The target is a bacteriocin immunity protein from Lacticaseibacillus.

Target sequence: MVAIMVSKDEVVQAMERLNTALAESHPNSDTARYVRQTLKNLTNSDGVAFTGTLQTFFNMAPSIKVSDNFAFSETEKALWDKVFSFKQLGSNLWGASL

Starting binder: NLTEKEKFYYNKFMRIFSLLYKEDPDFKDFMSNKANREQYKKDYKQYLKYEMKQRGDDKFESYYDFYDFDKAFDRAVDKFLKLNKQ

The two are predicted to dock like this:
Amino acid sequence: MVAIMVSKDEVVQAMERLNTALAESHPNSDTARYVRQTLKNLTNSDGVAFTGTLQTFFNMAPSIKVSDNFAFSETEKALWDKVFSFKQLGSNLWGASL
Amino acid sequence: NLTEKEKFYYNKFMRIFSLLYKEDPDFKDFMSNKANREQYKKDYKQYLKYEMKQRGDDKFESYYDFYDFDKAFDRAVDKFLKLNKQ
């Protein structure tokens, strides 16, 4: 009911930048593949489906990254952190039910 | 006794969970809440189905039913939460 002001365009743009970087540096990684699939799903959705896709990404992406065998460059880390900045900070990274 | 495929997925899960729990304070905090653990378990099972399909292992999609992934997950969480409370 109450709209949380998270711009869809802002989120999609951040995910696009992360996708582009990972596709260049780690194209065969599970992380790159998952980012690409998430970007597709976000672009093709809105409302509750959009926020649900984003929440699942926040829950699973760290696990998928840990399962891959590479370390982020400084640029990749910054892009990753930008995407994760859209999580509610007052509710912690996995936090807020309600 | 686990098959080699079951061992692969079990060991991958255990490595991921162990590393995140030890190294990521936000993950550790997240896992301290039961509702959060149940949500992560559901999300991991969905990812596991996706991963098995990507690897051509989808004929083993009953692994987590047969292997009882829910129980394996709960035992891992219990083990790490108990260690962390000391």

Every structure and outcome here is a computer prediction, and no binding was measured.

## Step 1: Three amides

What does Asn36Asp + Gln39Asn + Gln54Tyr do to the starting binder? It ranks about the same, so the start remains the best design so far. All three sit in helix 3, where positions 36 and 39 make little or no contact. Tyr54 packs against the target's Arg33, which also gains a salt bridge from binder Glu51, but the binder's Asp26, Phe27 and Phe30 lose touch with target Trp94. These changes may offset each other.

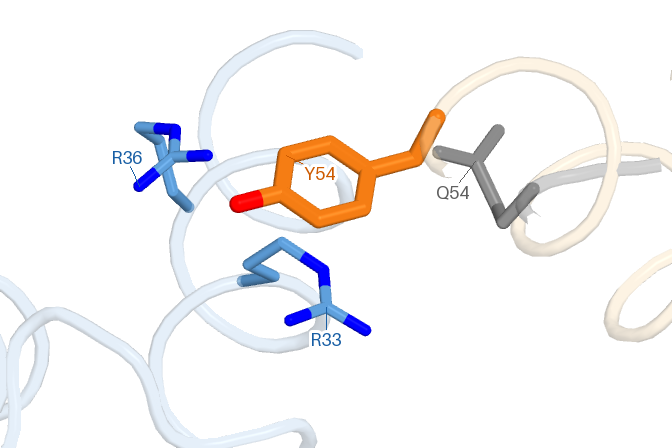
Gln54Tyr near target Arg33 and Arg36, with the old side chain in gray, the new one in orange and target residues in blue. Here and below, any dashes link polar atoms that lie close in one sampled model; the text goes by what most predictions agree on, which may be fewer bonds.

## Step 2: Positions 30, 47 and 54

How does Phe30Tyr + Tyr47Leu + Gln54Asp fare? It ranks far worse, and the model cannot place it reliably on the target. The binder's Tyr47, in helix 3, rests on target Met60 and Ile64, and a smaller leucine may cover that hydrophobic patch poorly. Phe30 also gains a hydroxyl near target Trp94, though, so the cause stays open.

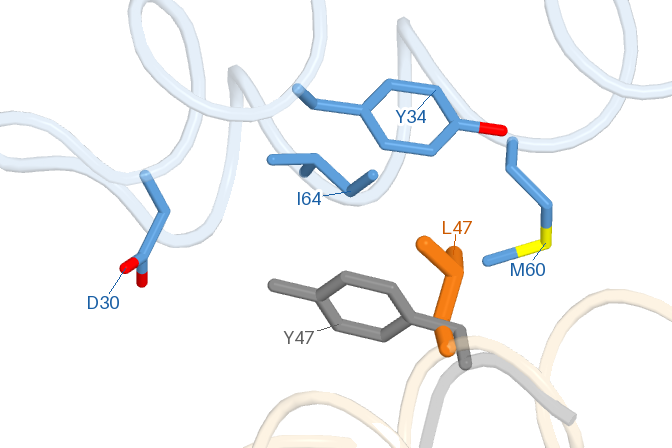
Tyr47Leu laid onto the earlier design's pose, with target Asp30, Tyr34, Met60 and Ile64.

## Step 3: Leucine at 43

What happens with Asp43Leu alone? The predicted loss is large, and the binding position becomes uncertain. From helix 3, Asp43 hydrogen-bonds to the target's Asn59 and packs against its Met60. Leucine is similar in size but has neither the charge nor the hydrogen-bonding oxygens, suggesting that filling the space is not enough.

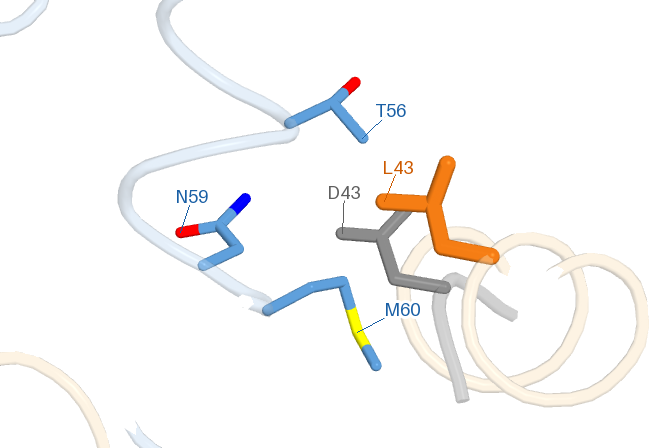
Asp43Leu with target Thr56, Asn59 and Met60.

## Step 4: Three aromatic rings

What comes of Ile16Tyr + Leu20Tyr + Asp26Trp? This is expected to be a much weaker binder, with no dependable docking. In helix 1, Ile16 lies against target Ser63 and Ser67, and Leu20 against Ser63, while Asp26 in helix 2 meets target Trp94. Bulky rings may crowd these sites, but no single one can be blamed.

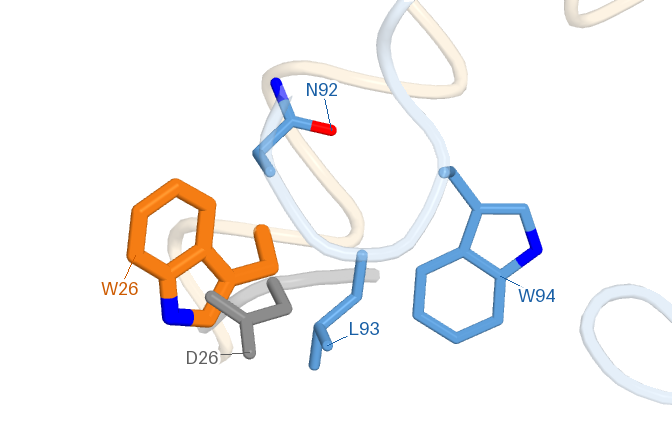
Asp26Trp laid onto the earlier design's pose, with target Asn92, Leu93 and Trp94.

## Step 5: Positions 16 and 44

Where does Ile16Glu + Tyr44Phe rank? Far worse than the start, with no clear placement on the target. Glutamate brings a charge to where Ile16 packs on the target's serines, and burying a charge is usually costly. That is a plausible cause, although binder Tyr44, which rests on target Met60, loses its hydroxyl at the same time.

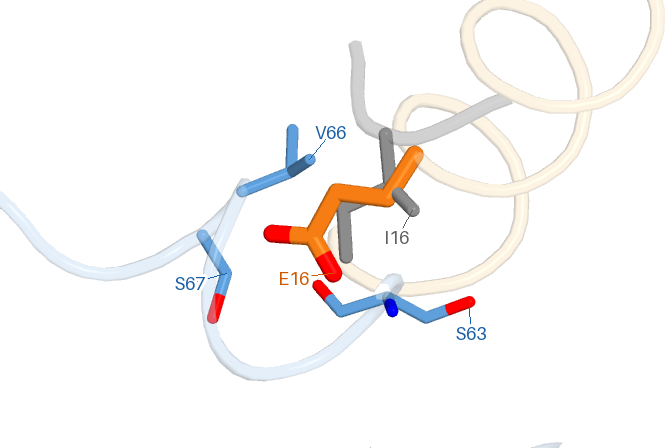
Ile16Glu with target Ser63, Val66 and Ser67.

## Step 6: Positions 27 and 43

What about Phe27Trp + Asp43Met? The pair brings a large predicted loss, and the complex is left unresolved. Methionine, like leucine, cannot reproduce aspartate's polar link to target Asn59. The larger ring at binder position 27, next to target Trp94, could also contribute.

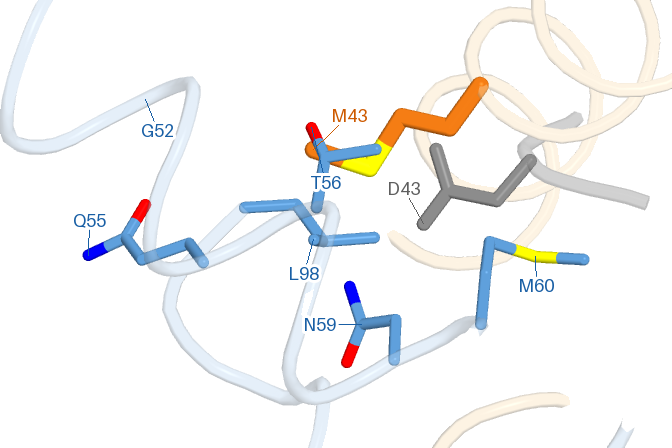
Asp43Met with target Gly52, Gln55, Thr56, Asn59, Met60 and Leu98.

## Step 7: Two tyrosines

How does the binder respond to Tyr40Arg + Tyr47Lys? It ranks far worse and has no trustworthy bound position. In helix 3, Tyr40 hydrogen-bonds to target Ser63, and Tyr47 covers target Met60 and Ile64. Flexible, positively charged chains are probably poor substitutes for flat rings on this uncharged surface.

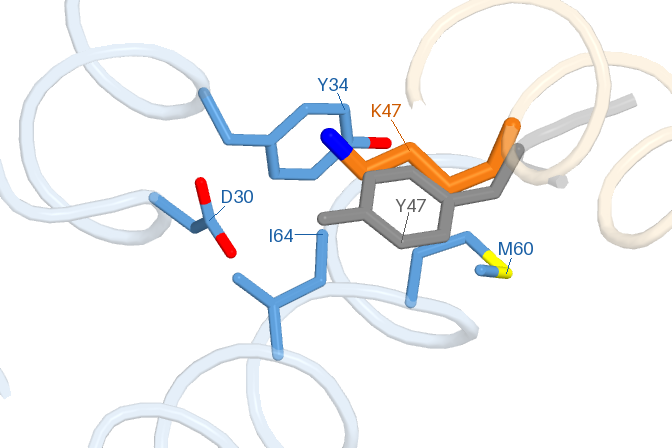
Tyr47Lys with target Asp30, Tyr34, Met60 and Ile64.

## Step 8: Three polar side chains

What is the effect of Phe30Ser + Asp43Asn + Tyr47Asp? The result is expected to be a far weaker binder, and its docking is unreliable. The rings that packed on target Trp94, Met60 and Ile64 disappear, and position 43 loses its charge. With so much changed, we cannot tell whether asparagine alone could stand in for Asp43.

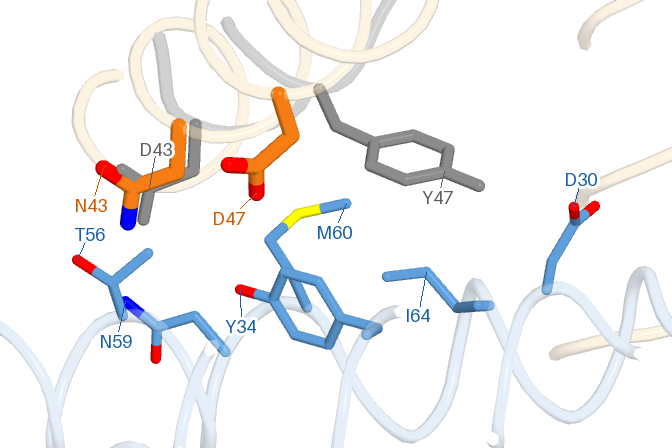
Tyr47Asp and Asp43Asn laid onto the earlier design's pose, with target Asp30, Tyr34, Thr56, Asn59, Met60 and Ile64.

## Step 9: Two hydroxyls

How does Ile16Thr + Asp26Ser compare with the start? The ranking is essentially unchanged, and the start is kept. Threonine, compact and branched like isoleucine, still packs on target Ser63 and trades Ser67 for Val66. Binder positions 26, 27 and 30 all let go of target Trp94. As in step 1, the ranking holds without that patch, which therefore looks dispensable.

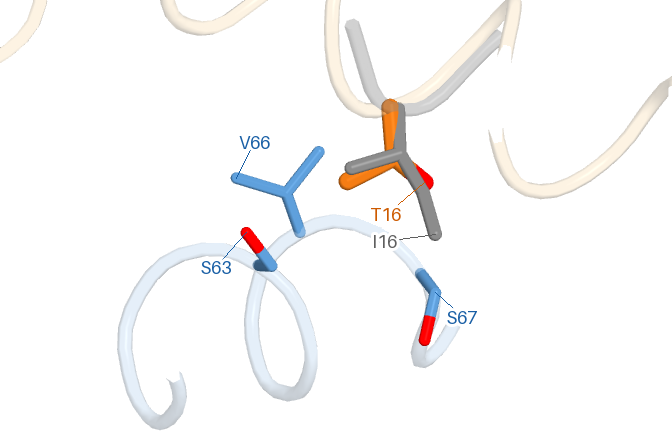
Ile16Thr with target Ser63, Val66 and Ser67.

## Step 10: Positions 20 and 55

What does Leu20Phe + Arg55Tyr bring? A large predicted loss, with no settled binding arrangement. The binder's Leu20 sits against target Ser63, where a rigid ring may fit badly. Arg55, in helix 3, only grazes target Asp30, but tyrosine removes a positive charge near that acid, so either mutation could matter.

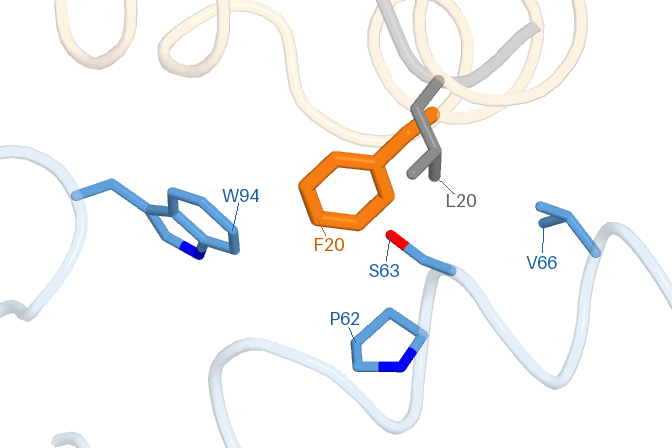
Leu20Phe with target Pro62, Ser63, Val66 and Trp94.

## Step 11: Lysine at 50

How does Tyr50Lys turn out? It ranks better and becomes the best design so far. The helix 3 tyrosine only brushed target Arg33, and the lysine only brushes target Asn41. Elsewhere, binder Glu51 gains a salt bridge to Arg33, while binder Lys12 loses its bridge to target Asp30, Ile16 leaves target Ser67, and Tyr47 leaves target Met60. The benefit may be indirect, through rearranged charge pairs, but the contacts do not settle it.

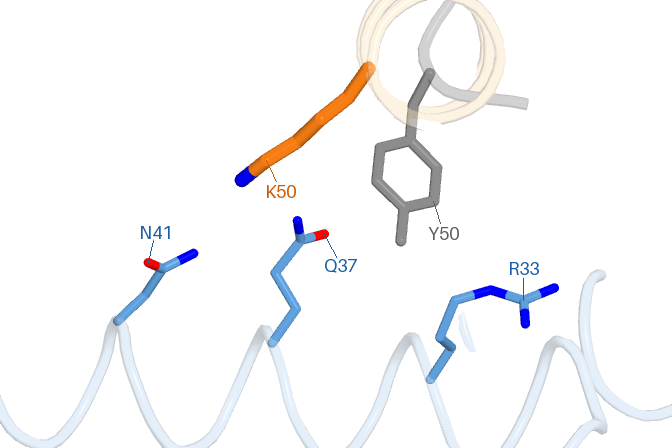
Tyr50Lys with target Arg33, Gln37 and Asn41.

## Step 12: Serine at 43

With Lys50 in place, what does Asp43Ser do? It ranks far worse. Asp43 now packs on target Thr56 and Met60 and hydrogen-bonds to Asn59, whereas the shorter serine keeps only Met60. The binder shifts, and its Ile16 and Tyr47 regain target Ser67 and Met60 without making up the loss. Being polar is apparently not sufficient here.

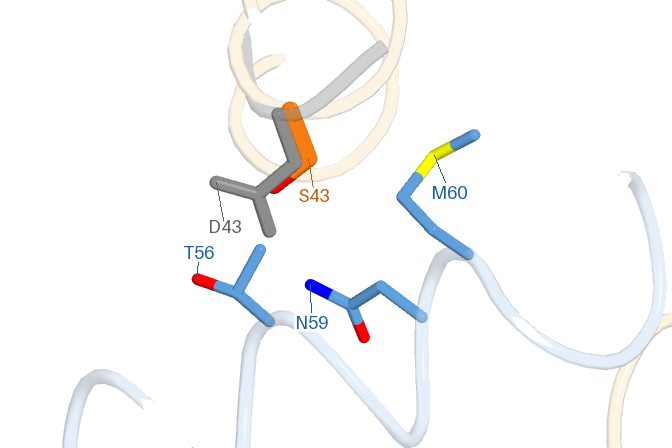
Asp43Ser with target Thr56, Asn59 and Met60.

## Step 13: Positions 43 and 55

What follows from Asp43Val + Arg55Asn? A much weaker binder is expected, and the model finds no convincing fit. Valine's side chain cannot hydrogen-bond to target Asn59. In the best design so far, Arg55 forms a salt bridge with target Asp30, despite the like charge of target Arg33 nearby, and neutral asparagine cannot supply that bridge either.

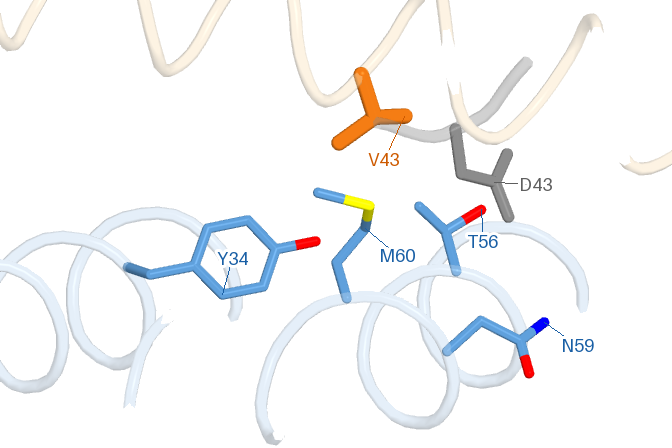
Asp43Val with target Tyr34, Thr56, Asn59 and Met60.

## Step 14: Two glutamates

Where does Asp24Glu + Gln54Glu land? It ranks level with the best design so far and is not carried forward. The binder's Asp24 lies in a loop with no lasting target contact, and its Gln54 just skims target Gln37. Neither glutamate finds a steady partner, which fits the neutral result.

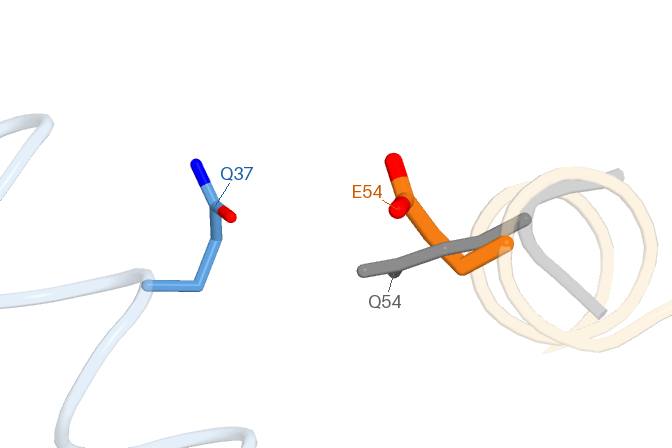
Gln54Glu with target Gln37.

## Step 15: Tyrosine at 43

How does Asp43Tyr perform? It gives a large predicted loss and cannot be docked with confidence. Tyrosine can hydrogen-bond, but its hydroxyl sits at the far end of a big, neutral ring. That probably suits the site by target Thr56, Asn59 and Met60 poorly compared with a short carboxylate.

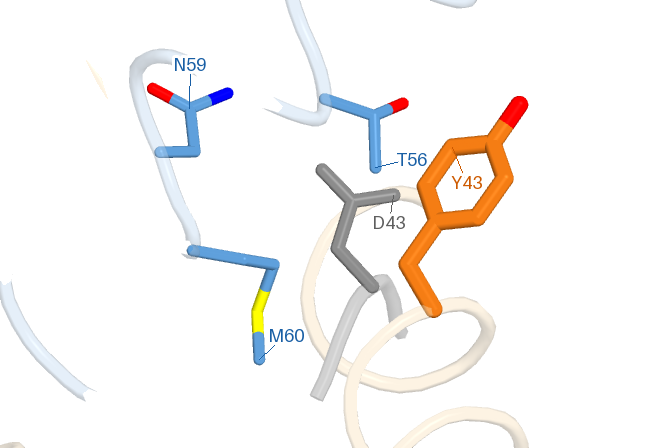
Asp43Tyr with target Thr56, Asn59 and Met60.

## Step 16: Serine and lysine

What about Asp43Ser + Arg55Lys? The pair ranks far worse. This time Ser43 does hydrogen-bond to target Asn59 and packs on Asn59 and Met60, though not Thr56. Lys55 keeps the positive charge but loses the bridge to target Asp30, and binder Glu51 loses its bridge to target Arg33. Extra packing from the binder's Ile16, Gln39 and Tyr47 does not compensate. Since Asp43Ser alone also lost heavily, lysine's share is unclear.

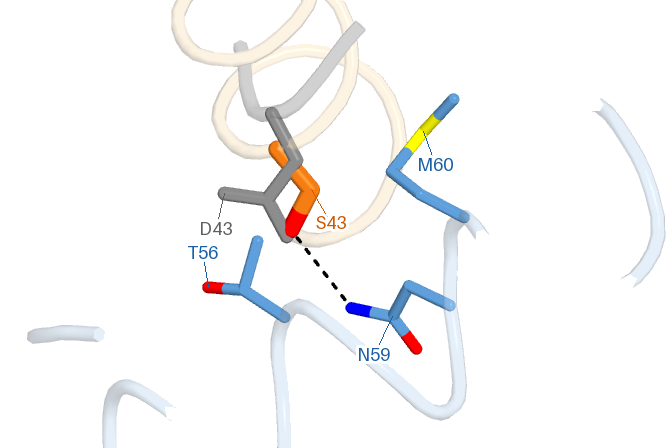
Asp43Ser with target Thr56, Asn59 and Met60.

## Step 17: Positions 16 and 20

What does Ile16Phe + Leu20Ile change? It is expected to be a weaker binder. Phe16 keeps target Ser63 and adds Val66, and binder Asp24 gains a salt bridge to target Lys87. However, Leu20 packed on target Pro62, Ser63 and Val66, while Ile20 reaches only Pro62. Leucine's shape may fit better, although the neighboring ring could also be responsible.

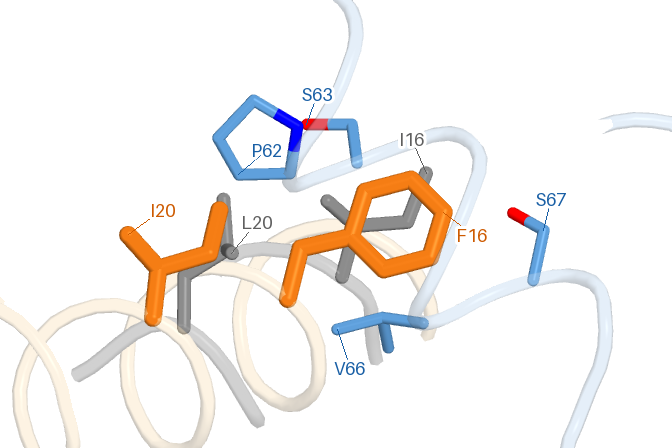
Leu20Ile and Ile16Phe with target Pro62, Ser63, Val66 and Ser67.

## Step 18: Positions 44 and 57

How does Tyr44Ser + Asp57Glu compare? It is a predicted gain, and both mutations join Lys50 in the best design so far. Ser44 packs on target Met60 as the tyrosine did, so a ring seems unnecessary there. Position 57, in a binder loop, has no steady target contact before or after. The contacts explain neither the gain nor which mutation supplies it.

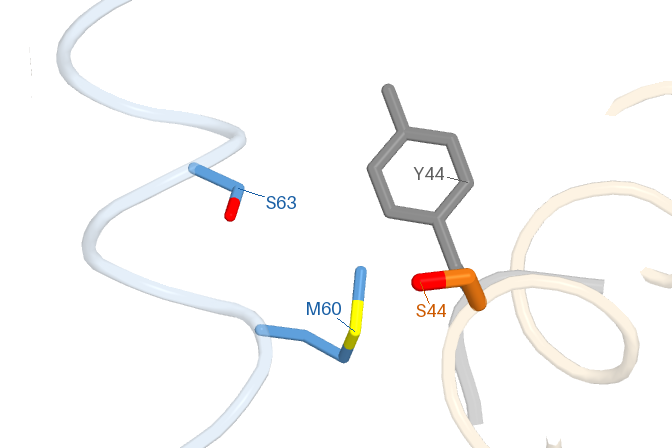
Tyr44Ser with target Met60 and Ser63.

## Step 19: Positions 31, 46 and 77

What is the result of Met31Leu + Gln46Asn + Val77Ala? It ranks better, and all three are kept. These positions, in binder helices 2, 3 and 4, make no steady target contact in either version, but binder Tyr40 now packs on target Met60. A subtle adjustment of the binder's helices could be responsible, though no single mutation can be credited.

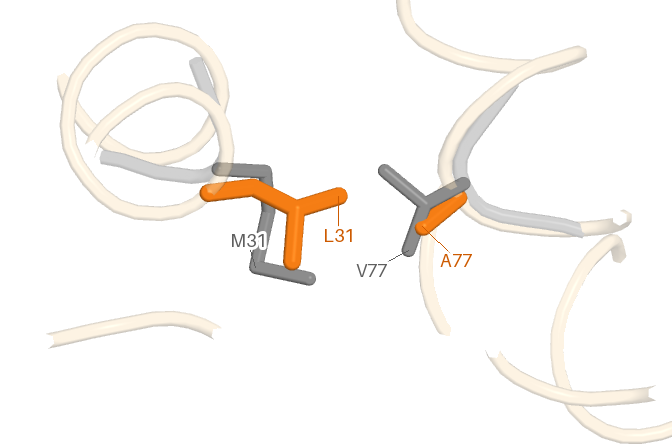
Met31Leu and Val77Ala, with no target residue close enough to be drawn.

## What this target wants

The best design overall carries Met31Leu + Tyr44Ser + Gln46Asn + Tyr50Lys + Asp57Glu + Val77Ala. It ranks far better than the start, and its interface is predicted with confidence.

Final binder: NLTEKEKFYYNKFMRIFSLLYKEDPDFKDFLSNKANREQYKKDSKNYLKKEMKQRGEDKFESYYDFYDFDKAFDRAADKFLKLNKQ

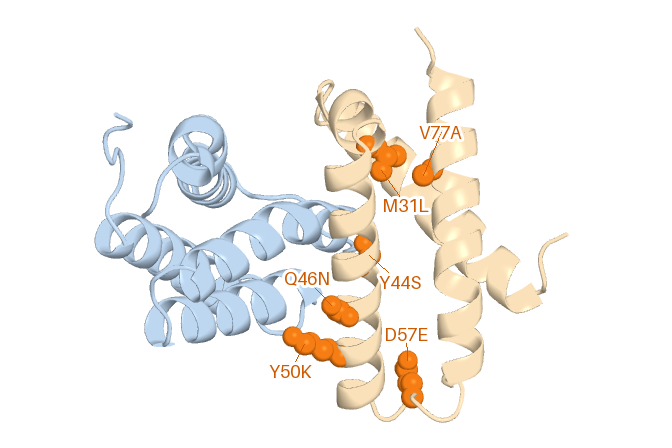
The whole final complex, with the target in pale blue, the binder in pale orange and the side chains that differ from the start as orange spheres.

The predictions favor a binder whose helix 3 gathers around target Met60. The clearest preference is for a short, acidic aspartate at binder position 43, hydrogen-bonded to target Asn59 and packed on Thr56 and Met60. Leucine, serine and tyrosine each bring a large predicted loss on their own. The binder also keeps Tyr40 on target Met60 and Ser63, and Tyr47 on target Tyr34, Met60 and Ile64, though both were changed only in combinations. A small serine suffices at position 44.

On helix 1, the predictions favor medium-sized aliphatic side chains, with Ile16, Leu19 and Leu20 covering target Pro62, Ser63 and Val66. Threonine appears tolerable at 16, and Leu19 was never varied. At the charged edge, binder Glu51 pairs with target Arg33 and binder Arg55 with target Asp30, and lysine is preferred to tyrosine at position 50. Contact with target Trp94 appears optional.

The predictions argue most firmly against replacing Asp43. More tentatively, they advise against rings at 16 or 20, a charge at 16, and giving up Tyr40, Tyr47 or Arg55. The predicted gains come from changes around these core contacts that leave the residues themselves in place.